# Side-chain swaps in a minibinder against a cupin barrel protein

The surface covered by the binder consisted mostly of beta strands, with aromatic and aliphatic side chains lying among polar and charged ones. It belonged to a Cupin 2 conserved barrel domain-containing protein from Chlorophyta, and the binder was a 77-residue minibinder. All structures and outcomes here were computed with a structural model, so they are plausible but unconfirmed by measurement.

Target sequence: MGLAQAKVVTMDDKTTMEITLKPGFDWVKEVSPKLPGCPEWCPANHFGYLQSGTMKINYKDGSTETVNAGSSYNIPPGHLPEVIGDVPCVMVEFSQSTAAVVKEMKD

Starting binder sequence: SRLPNFPPAEAQDQARLTAEMFKGDPAKVKLLISVPAKALLMQARAGSPESARALEELMAKYPNADPDKVRFAGEPQ

In silico complex, binder last:
Amino acid sequence: MGLAQAKVVTMDDKTTMEITLKPGFDWVKEVSPKLPGCPEWCPANHFGYLQSGTMKINYKDGSTETVNAGSSYNIPPGHLPEVIGDVPCVMVEFSQSTAAVVKEMKD
Amino acid sequence: SRLPNFPPAEAQDQARLTAEMFKGDPAKVKLLISVPAKALLMQARAGSPESARALEELMAKYPNADPDKVRFAGEPQ
């Protein structure tokens, strides 16, 4: 799946994901076309922990937030992630909203 | 920083999934279970009795979880 991959564990109807975003990952190019309506901004709420890398979150209003490895995050809908530097971002996501977006993606 | 939006009813299932995904790495399991524990603590302090109960039950099953060690992005030191 290009510059993004996920490991998924599902029990009953609950899912936890370990997500890797490689440098150069572009959500609009790699994810948006596979979703209904080709949204310009990620519609998921992300609740997770960044294990490695540095991630910049760009919001609709032009504001940004930086997530460093070792931090948890709570990211509302309406954002775009950006991998900073050459280190892949590896994160664990607890939100079912992220899992729902992944399940909606067409191959 | 904004409050997490973590459903308290999902806490036990998420902890079990975390323990399964990272079995063999007990330090990582401890860290990653501490993240939902911190979210529940923040929500409980904001007035959610459901989060307080879920936190108590989570800590009973995972007593070495340490929500006080968890930082959210933008949280003061």
């Amino acid at each position: 799946m290009g510059l993004a991959q996920a490991k998924v564990v599902t029990m009953d109807d609950k899912t936890t994901m370990e997500i890797t975003l490689k440098p150069g990952f572009d959500w609009v190019k790699e994810v948006s076309p596979k979703l209904p309506g080709c949204p310009e901004w990620c519609p998921a709420n992300h609740f997770g922990y960044l294990q490695s890398g540095t991630m910049k979150i760009n919001y609709k209003d032009g504001s940004t937030e930086t997530v460093n490895a070792g931090s948890s995050y709570n990211i509302p809908p309406g954002h775009l992630p950006e991998v900073i530097g050459d280190v892949p971002c590896v994160m664990v996501e607890f939100s079912q909203s992220t899992a729902a977006v992944v399940k909606e993606m067409k191959d | 920083s904004r409050l997490p939006n973590f459903p308290p009813a999902e806490a036990q299932d998420q902890a079990r999934l975390t323990a399964e995904m990272f079995k063999g790495d007990p330090a990582k399991v401890k860290l990653l279970i501490s993240v939902p524990a911190k979210a529940l603590l923040m929500q409980a302090r904001a007035g959610s009795p459901e989060s307080a109960r879920a936190l108590e039950e989570l800590m009973a099953k995972y007593p070495n979880a340490d929500p006080d060690k968890v930082r959210f992005a933008g949280e003061p030191q």

The binder's first helix lay over the target's Val8 to Met11 and Lys14 to Glu18. Its second helix covered the target's Phe47, Tyr49, Val92 and Phe94, while its loops made backbone hydrogen bonds to target Ser72 and Asn74. Each candidate carried one swap in the current lead, meaning the best binder so far.

1. Swapping glutamate 10 to tryptophan in the first helix left predicted binding about the same. The glutamate had rested against target Lys14, and the larger indole ring touched both that residue and target Gln96. Binder Asp13 gained a salt bridge to the same lysine, while binder Gln14 lost its hydrogen bond to the backbone of target Phe94. These changes may have offset one another, and the starting design remained the current lead.

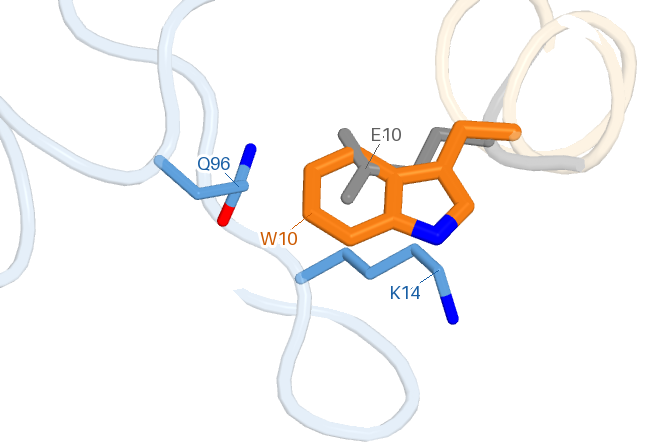
Binder glutamate 10 (gray) to tryptophan (orange), with target Lys14 and Gln96 in blue. Dashes in these pictures mark polar contacts in a single prediction; the text follows the consensus of the predictions, so the two can differ.

2. Changing leucine 17 to lysine, also in the first helix, weakened predicted binding. The leucine had nestled among target Val9, Thr10, Met11, Lys14, Thr15 and Thr16. Lysine still packed against Val9 and Met11 and hydrogen-bonded to the Lys14 backbone, but it gave up the threonines. A branched, nonpolar side chain probably filled this site better than a flexible, charged one, and leucine was kept.

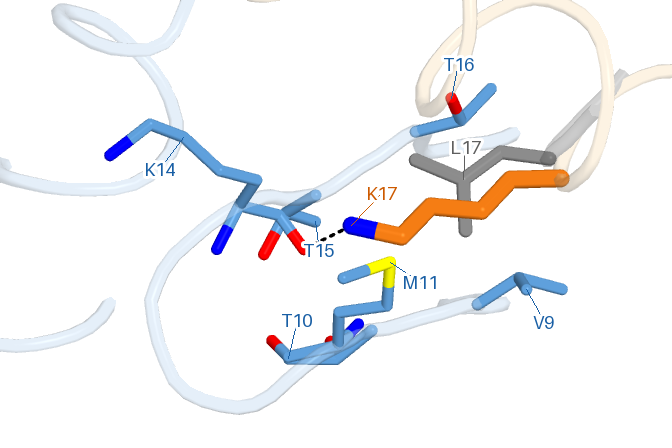
Leucine 17 to lysine, among target Val9, Thr10, Met11, Lys14, Thr15 and Thr16.

3. The loop swap of arginine 71 to isoleucine gave a candidate about as likely to bind, by the model. Both residues made the same backbone-to-backbone hydrogen bond with target Ser72. Such a bond uses no side-chain atoms, which may explain why so different a residue was tolerated. The current lead did not change.

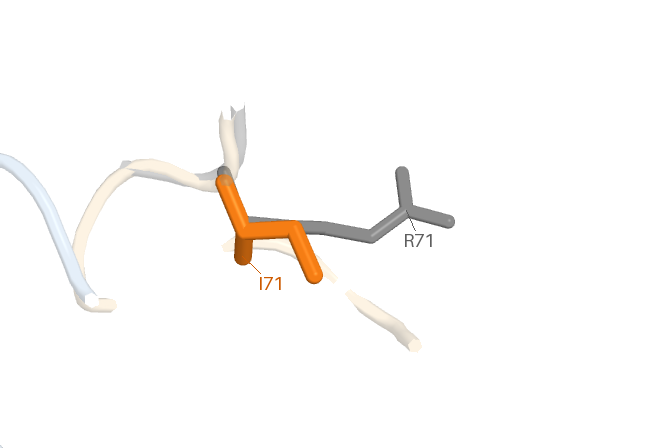
Arginine 71 to isoleucine, with no target residue near enough to be drawn.

4. With alanine 73 changed to valine in the same loop, predicted binding was stronger. Alanine had offered only a backbone hydrogen bond to target Ser72. Valine preserved it and brought its branched side chain against target Glu65 and Val67. The added packing apparently outweighed the loss of binder Gln14's hydrogen bond to the target Phe94 backbone. This candidate became the current lead.

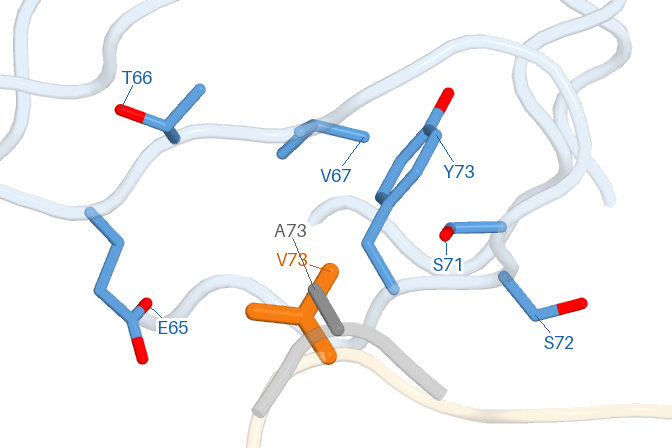
Alanine 73 to valine, beside target Glu65, Val67, Ser72 and their neighbors.

5. Swapping methionine 21 to isoleucine in the first helix made the design less likely to bind, by the model. The long, flexible methionine had spanned target Val8, Val9, Thr16, Met17 and Glu18, whereas isoleucine reached only Val9 and Thr16. Binder Leu17 also lost touch with target Val9 and Thr10. Since both side chains are hydrophobic, reach and shape were the likely difference. Methionine stayed.

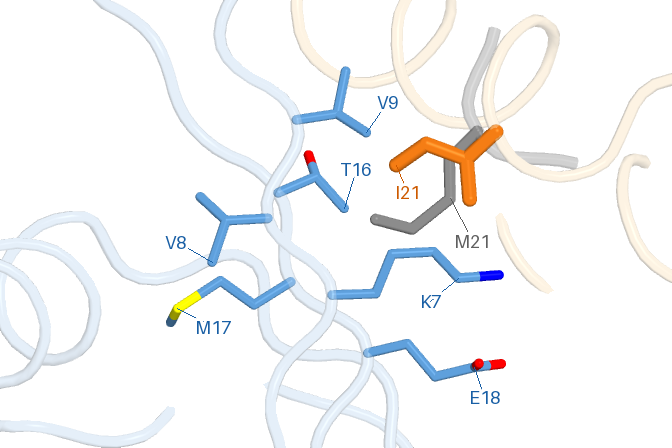
Methionine 21 to isoleucine, with target Lys7 to Val9 and Thr16 to Glu18.

6. In the second helix, proline 36 to leucine strengthened predicted binding. Proline had touched target Phe94 alone, while leucine lay against both target Phe47 and Phe94. Its larger nonpolar surface probably suited these rings, and leucine is generally more at home in a helix. Binder Lys28 also gained a salt bridge to target Glu18, although binder Leu17, Met21 and Val35 each shed some packing. Leu36 joined Val73 in the current lead.

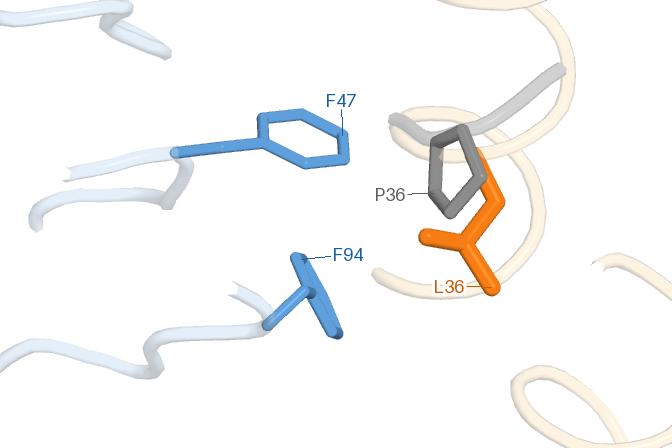
Proline 36 to leucine, next to target Phe47 and Phe94.

7. Enlarging phenylalanine 22 to tryptophan in the first helix made no appreciable difference to predicted binding. Phenylalanine had contacted target Glu18 and Val92. Tryptophan held on to Val92 and traded Glu18 for target Thr16, so either aromatic ring seemed able to cover this spot. The current lead retained phenylalanine.

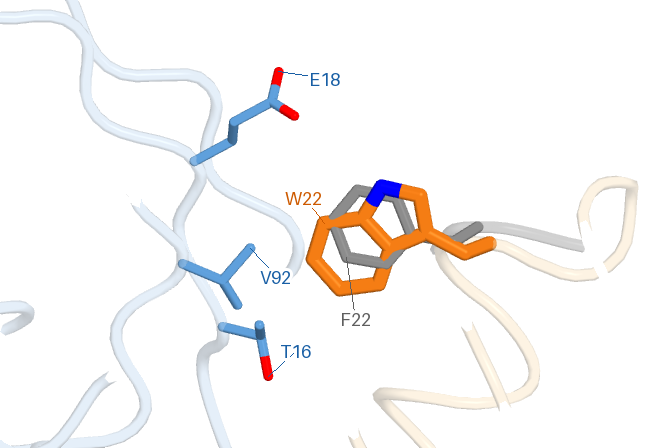
Phenylalanine 22 to tryptophan, with target Thr16, Glu18 and Val92.

8. When leucine 32 was swapped to arginine in the second helix, predicted binding was far weaker. Leucine had sat against target Tyr49, Val92 and Phe94. Arginine kept Val92 and formed a hydrogen bond to target Gln51, but left both aromatic rings. Binder Gln14, Phe22 and Lys28 also lost their respective contacts with target Thr16, Val92 and Glu18. Placing a charge on this hydrophobic patch appeared to unsettle the contacts of both helices, and the swap was dropped.

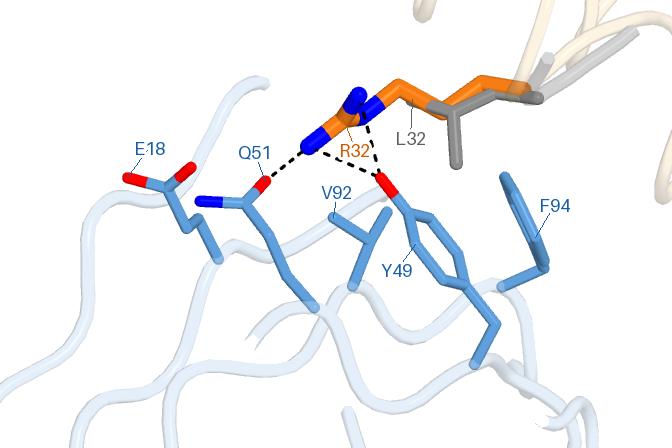
Leucine 32 to arginine, among target Glu18, Tyr49, Gln51, Val92 and Phe94.

9. A swap of glutamine 14 to methionine in the first helix left the design roughly as likely to bind, by the model. Glutamine had hydrogen-bonded to target Thr16 and leaned on target Phe94. Methionine lost the bond, kept the ring contact and added packing against target Lys14. Nonpolar contact may have compensated for the polar one, and glutamine remained in place.

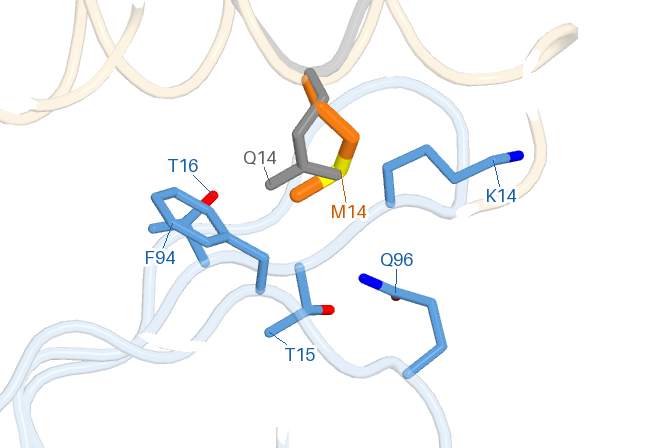
Glutamine 14 to methionine, near target Lys14, Thr15, Thr16, Phe94 and Gln96.

10. Changing glutamate 20 to isoleucine in the first helix produced a candidate more likely to bind, by the model. Its own contacts did not explain this, since glutamate had rested on target Met11 and isoleucine only grazed target Val9 and Met11. The benefit may have been indirect: binder Asp13 and Leu17 regained packing on target Lys14 and Thr10, and binder Gln14 recovered its hydrogen bond to the target Phe94 backbone. The salt bridge from binder Lys28 to target Glu18 disappeared. Ile20 was carried forward with Leu36 and Val73.

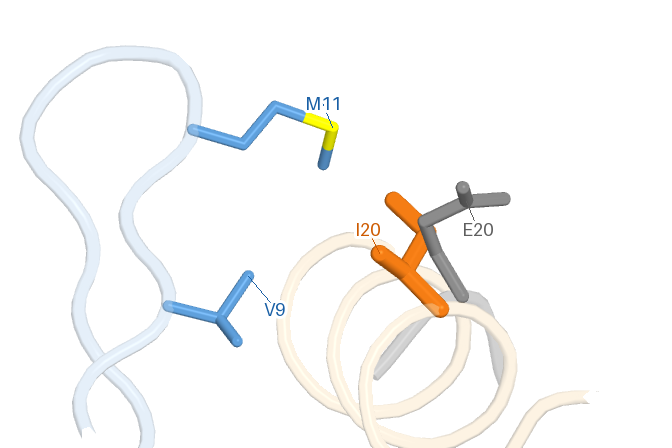
Glutamate 20 to isoleucine, alongside target Val9 and Met11.

11. Reversing a charge in the second helix, lysine 28 to glutamate, gave weaker predicted binding. Both side chains hydrogen-bonded to target Gln51, but with glutamate present, binder Met21 slipped off target Val8 and binder Phe22 off target Glu18. A negative charge may have been unwelcome near that acidic residue, with which the lysine had earlier paired. Lysine was retained.

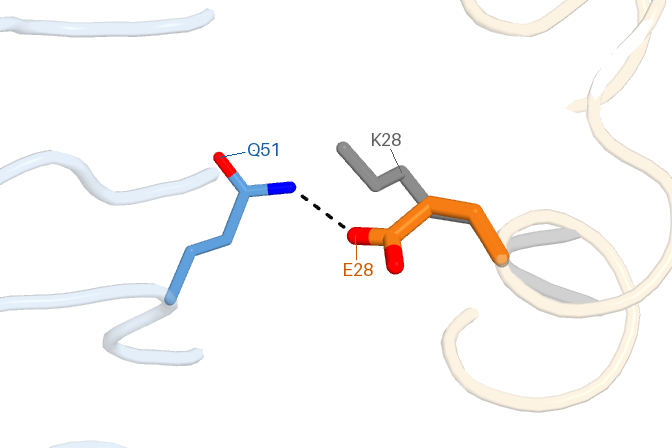
Lysine 28 to glutamate, with target Gln51.

12. By the model, the loop swap of valine 73 to phenylalanine made binding less likely. In the current lead, valine touched target Val67 and bonded through its backbone to target Ser72. Phenylalanine kept both interactions and added target Glu65 and Tyr73, while binder Met21 lost contact with target Glu18. The local contacts did not account for the result, though the bulky ring may have shifted how the binder sat. Valine stayed.

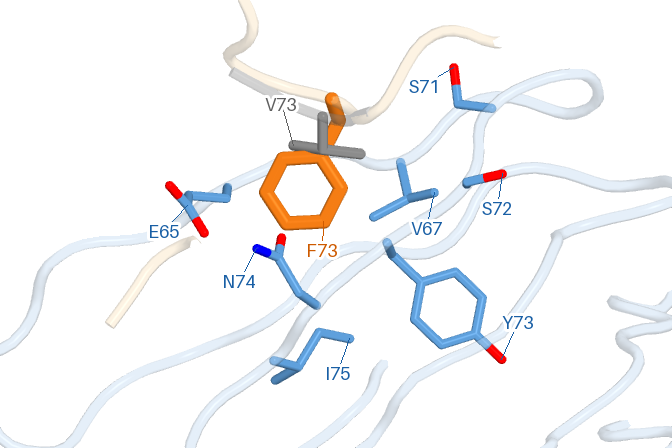
Valine 73 to phenylalanine, beside target Glu65, Val67 and Ser71 to Ile75.

13. Predicted binding weakened when phenylalanine 22 was changed to leucine in the first helix. The ring had covered target Glu18 and Val92, but leucine merely brushed Glu18. Binder Met21 picked up target Val92 while leaving target Val8 and Glu18. Together with the tolerance for tryptophan, this suggested that the position needed a large, perhaps aromatic, side chain. The swap was not kept.

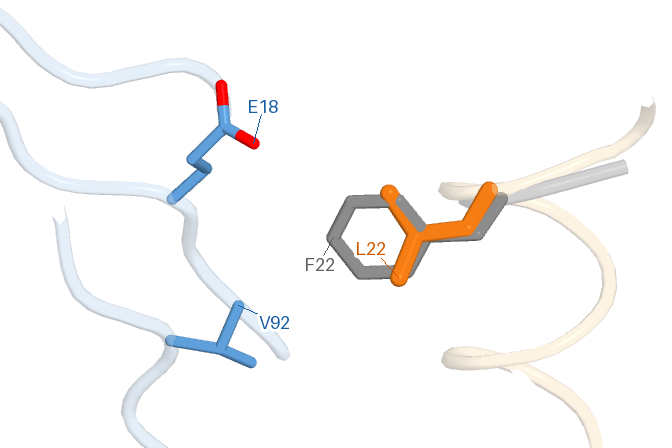
Phenylalanine 22 to leucine, near target Glu18 and Val92.

14. Swapping asparagine 64 to aspartate in a loop left predicted binding essentially unchanged. Neither residue made lasting contact with the target, so the added charge presumably had little to act on. The current lead stood.

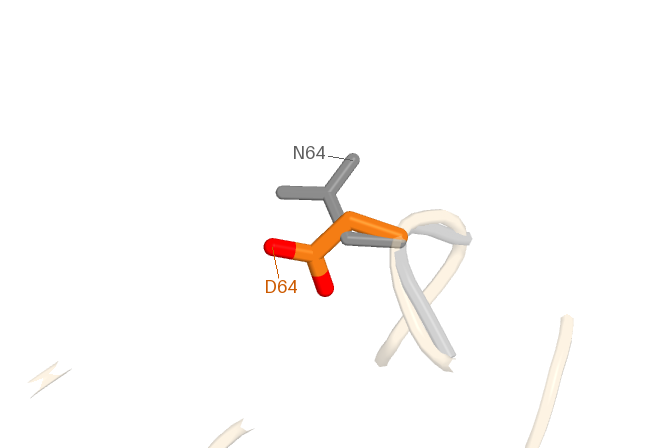
Asparagine 64 to aspartate, with no target residue close enough to appear.

15. With lysine 28 changed to isoleucine in the second helix, the candidate was less likely to bind, by the model. Isoleucine could not replace the side-chain hydrogen bond to target Gln51 and hardly reached that residue. Binder Met21 and Phe22 lost the same contacts as in candidate 11, although binder Asp13 gained a salt bridge to target Lys14. Because glutamate had kept the hydrogen bond and still fared worse, lysine's positive charge or length probably mattered. Lysine remained in the current lead.

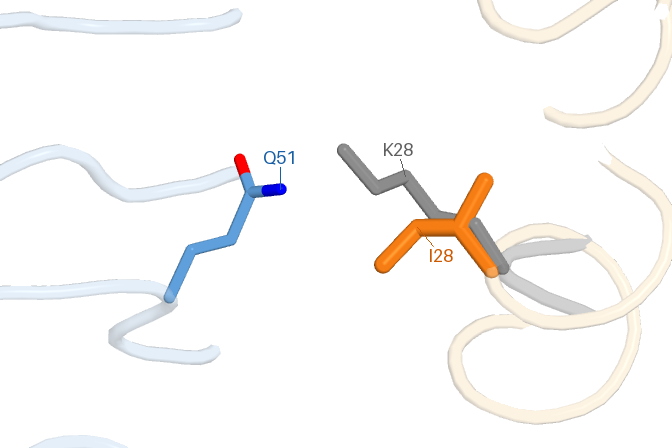
Lysine 28 to isoleucine, next to target Gln51.

16. The swap of leucine 36 to glutamate in the second helix led to weaker predicted binding. Of the two target rings that leucine had touched, glutamate kept Phe94 and lost Phe47. Binder Gln14 also lost its hydrogen bonds to the backbone of target Thr15 and Phe94. Proline had likewise missed Phe47, which suggested that the site preferred a nonpolar side chain able to reach both rings. Leucine was kept.

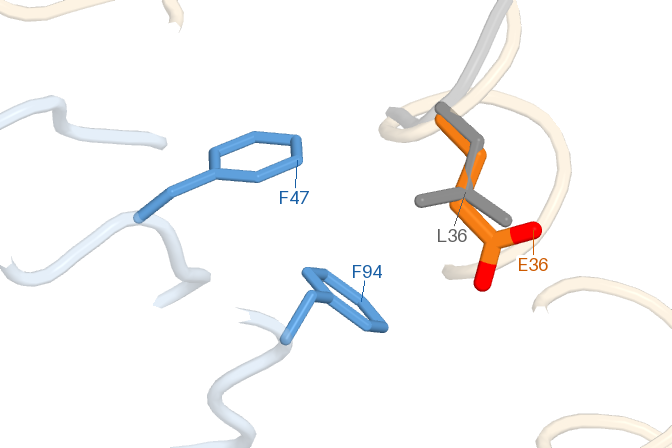
Leucine 36 to glutamate, with target Phe47 and Phe94.

The best design overall was candidate 10, which combined glutamate 20 to isoleucine, proline 36 to leucine and alanine 73 to valine. Its predicted binding was far stronger than that of the starting design, and its interface was modelled with confidence.

Final binder sequence: SRLPNFPPAEAQDQARLTAIMFKGDPAKVKLLISVLAKALLMQARAGSPESARALEELMAKYPNADPDKVRFVGEPQ

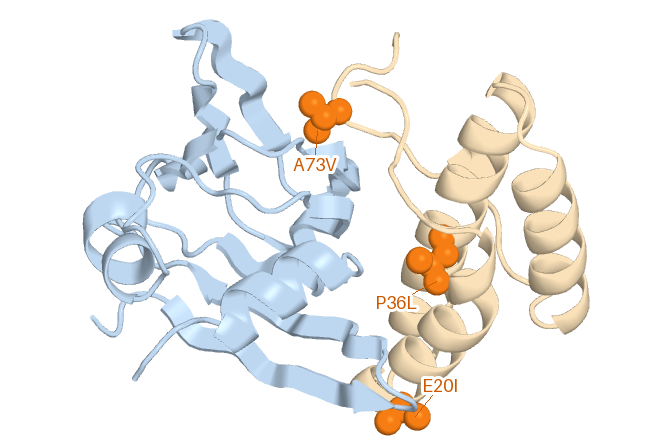
The final complex, with the target in pale blue, the binder in pale orange and the changed binder side chains Ile20, Leu36 and Val73 as orange spheres.

Against this target, the predictions favored nonpolar side chains over the patch formed by its Phe47, Tyr49, Val92 and Phe94, supplied by leucines at binder positions 32 and 36 and a large aromatic residue at 22. Over the target strands carrying Val9 and Thr16, they favored leucine at binder position 17 and the long methionine at 21, with isoleucine preferred to glutamate at 20. Lysine was the best residue tried at binder position 28, facing target Gln51. Binder positions 71 and 73 held target Ser72 through their backbones, and at 73 the medium-sized valine did better than alanine or phenylalanine.

The predictions argued against placing charge at binder positions 17, 36 and especially 32, shortening the side chains at 21 and 22, or giving up the lysine at 28. Positions 10, 14, 64 and 71 each tolerated the one swap tried, with no clear gain in predicted binding.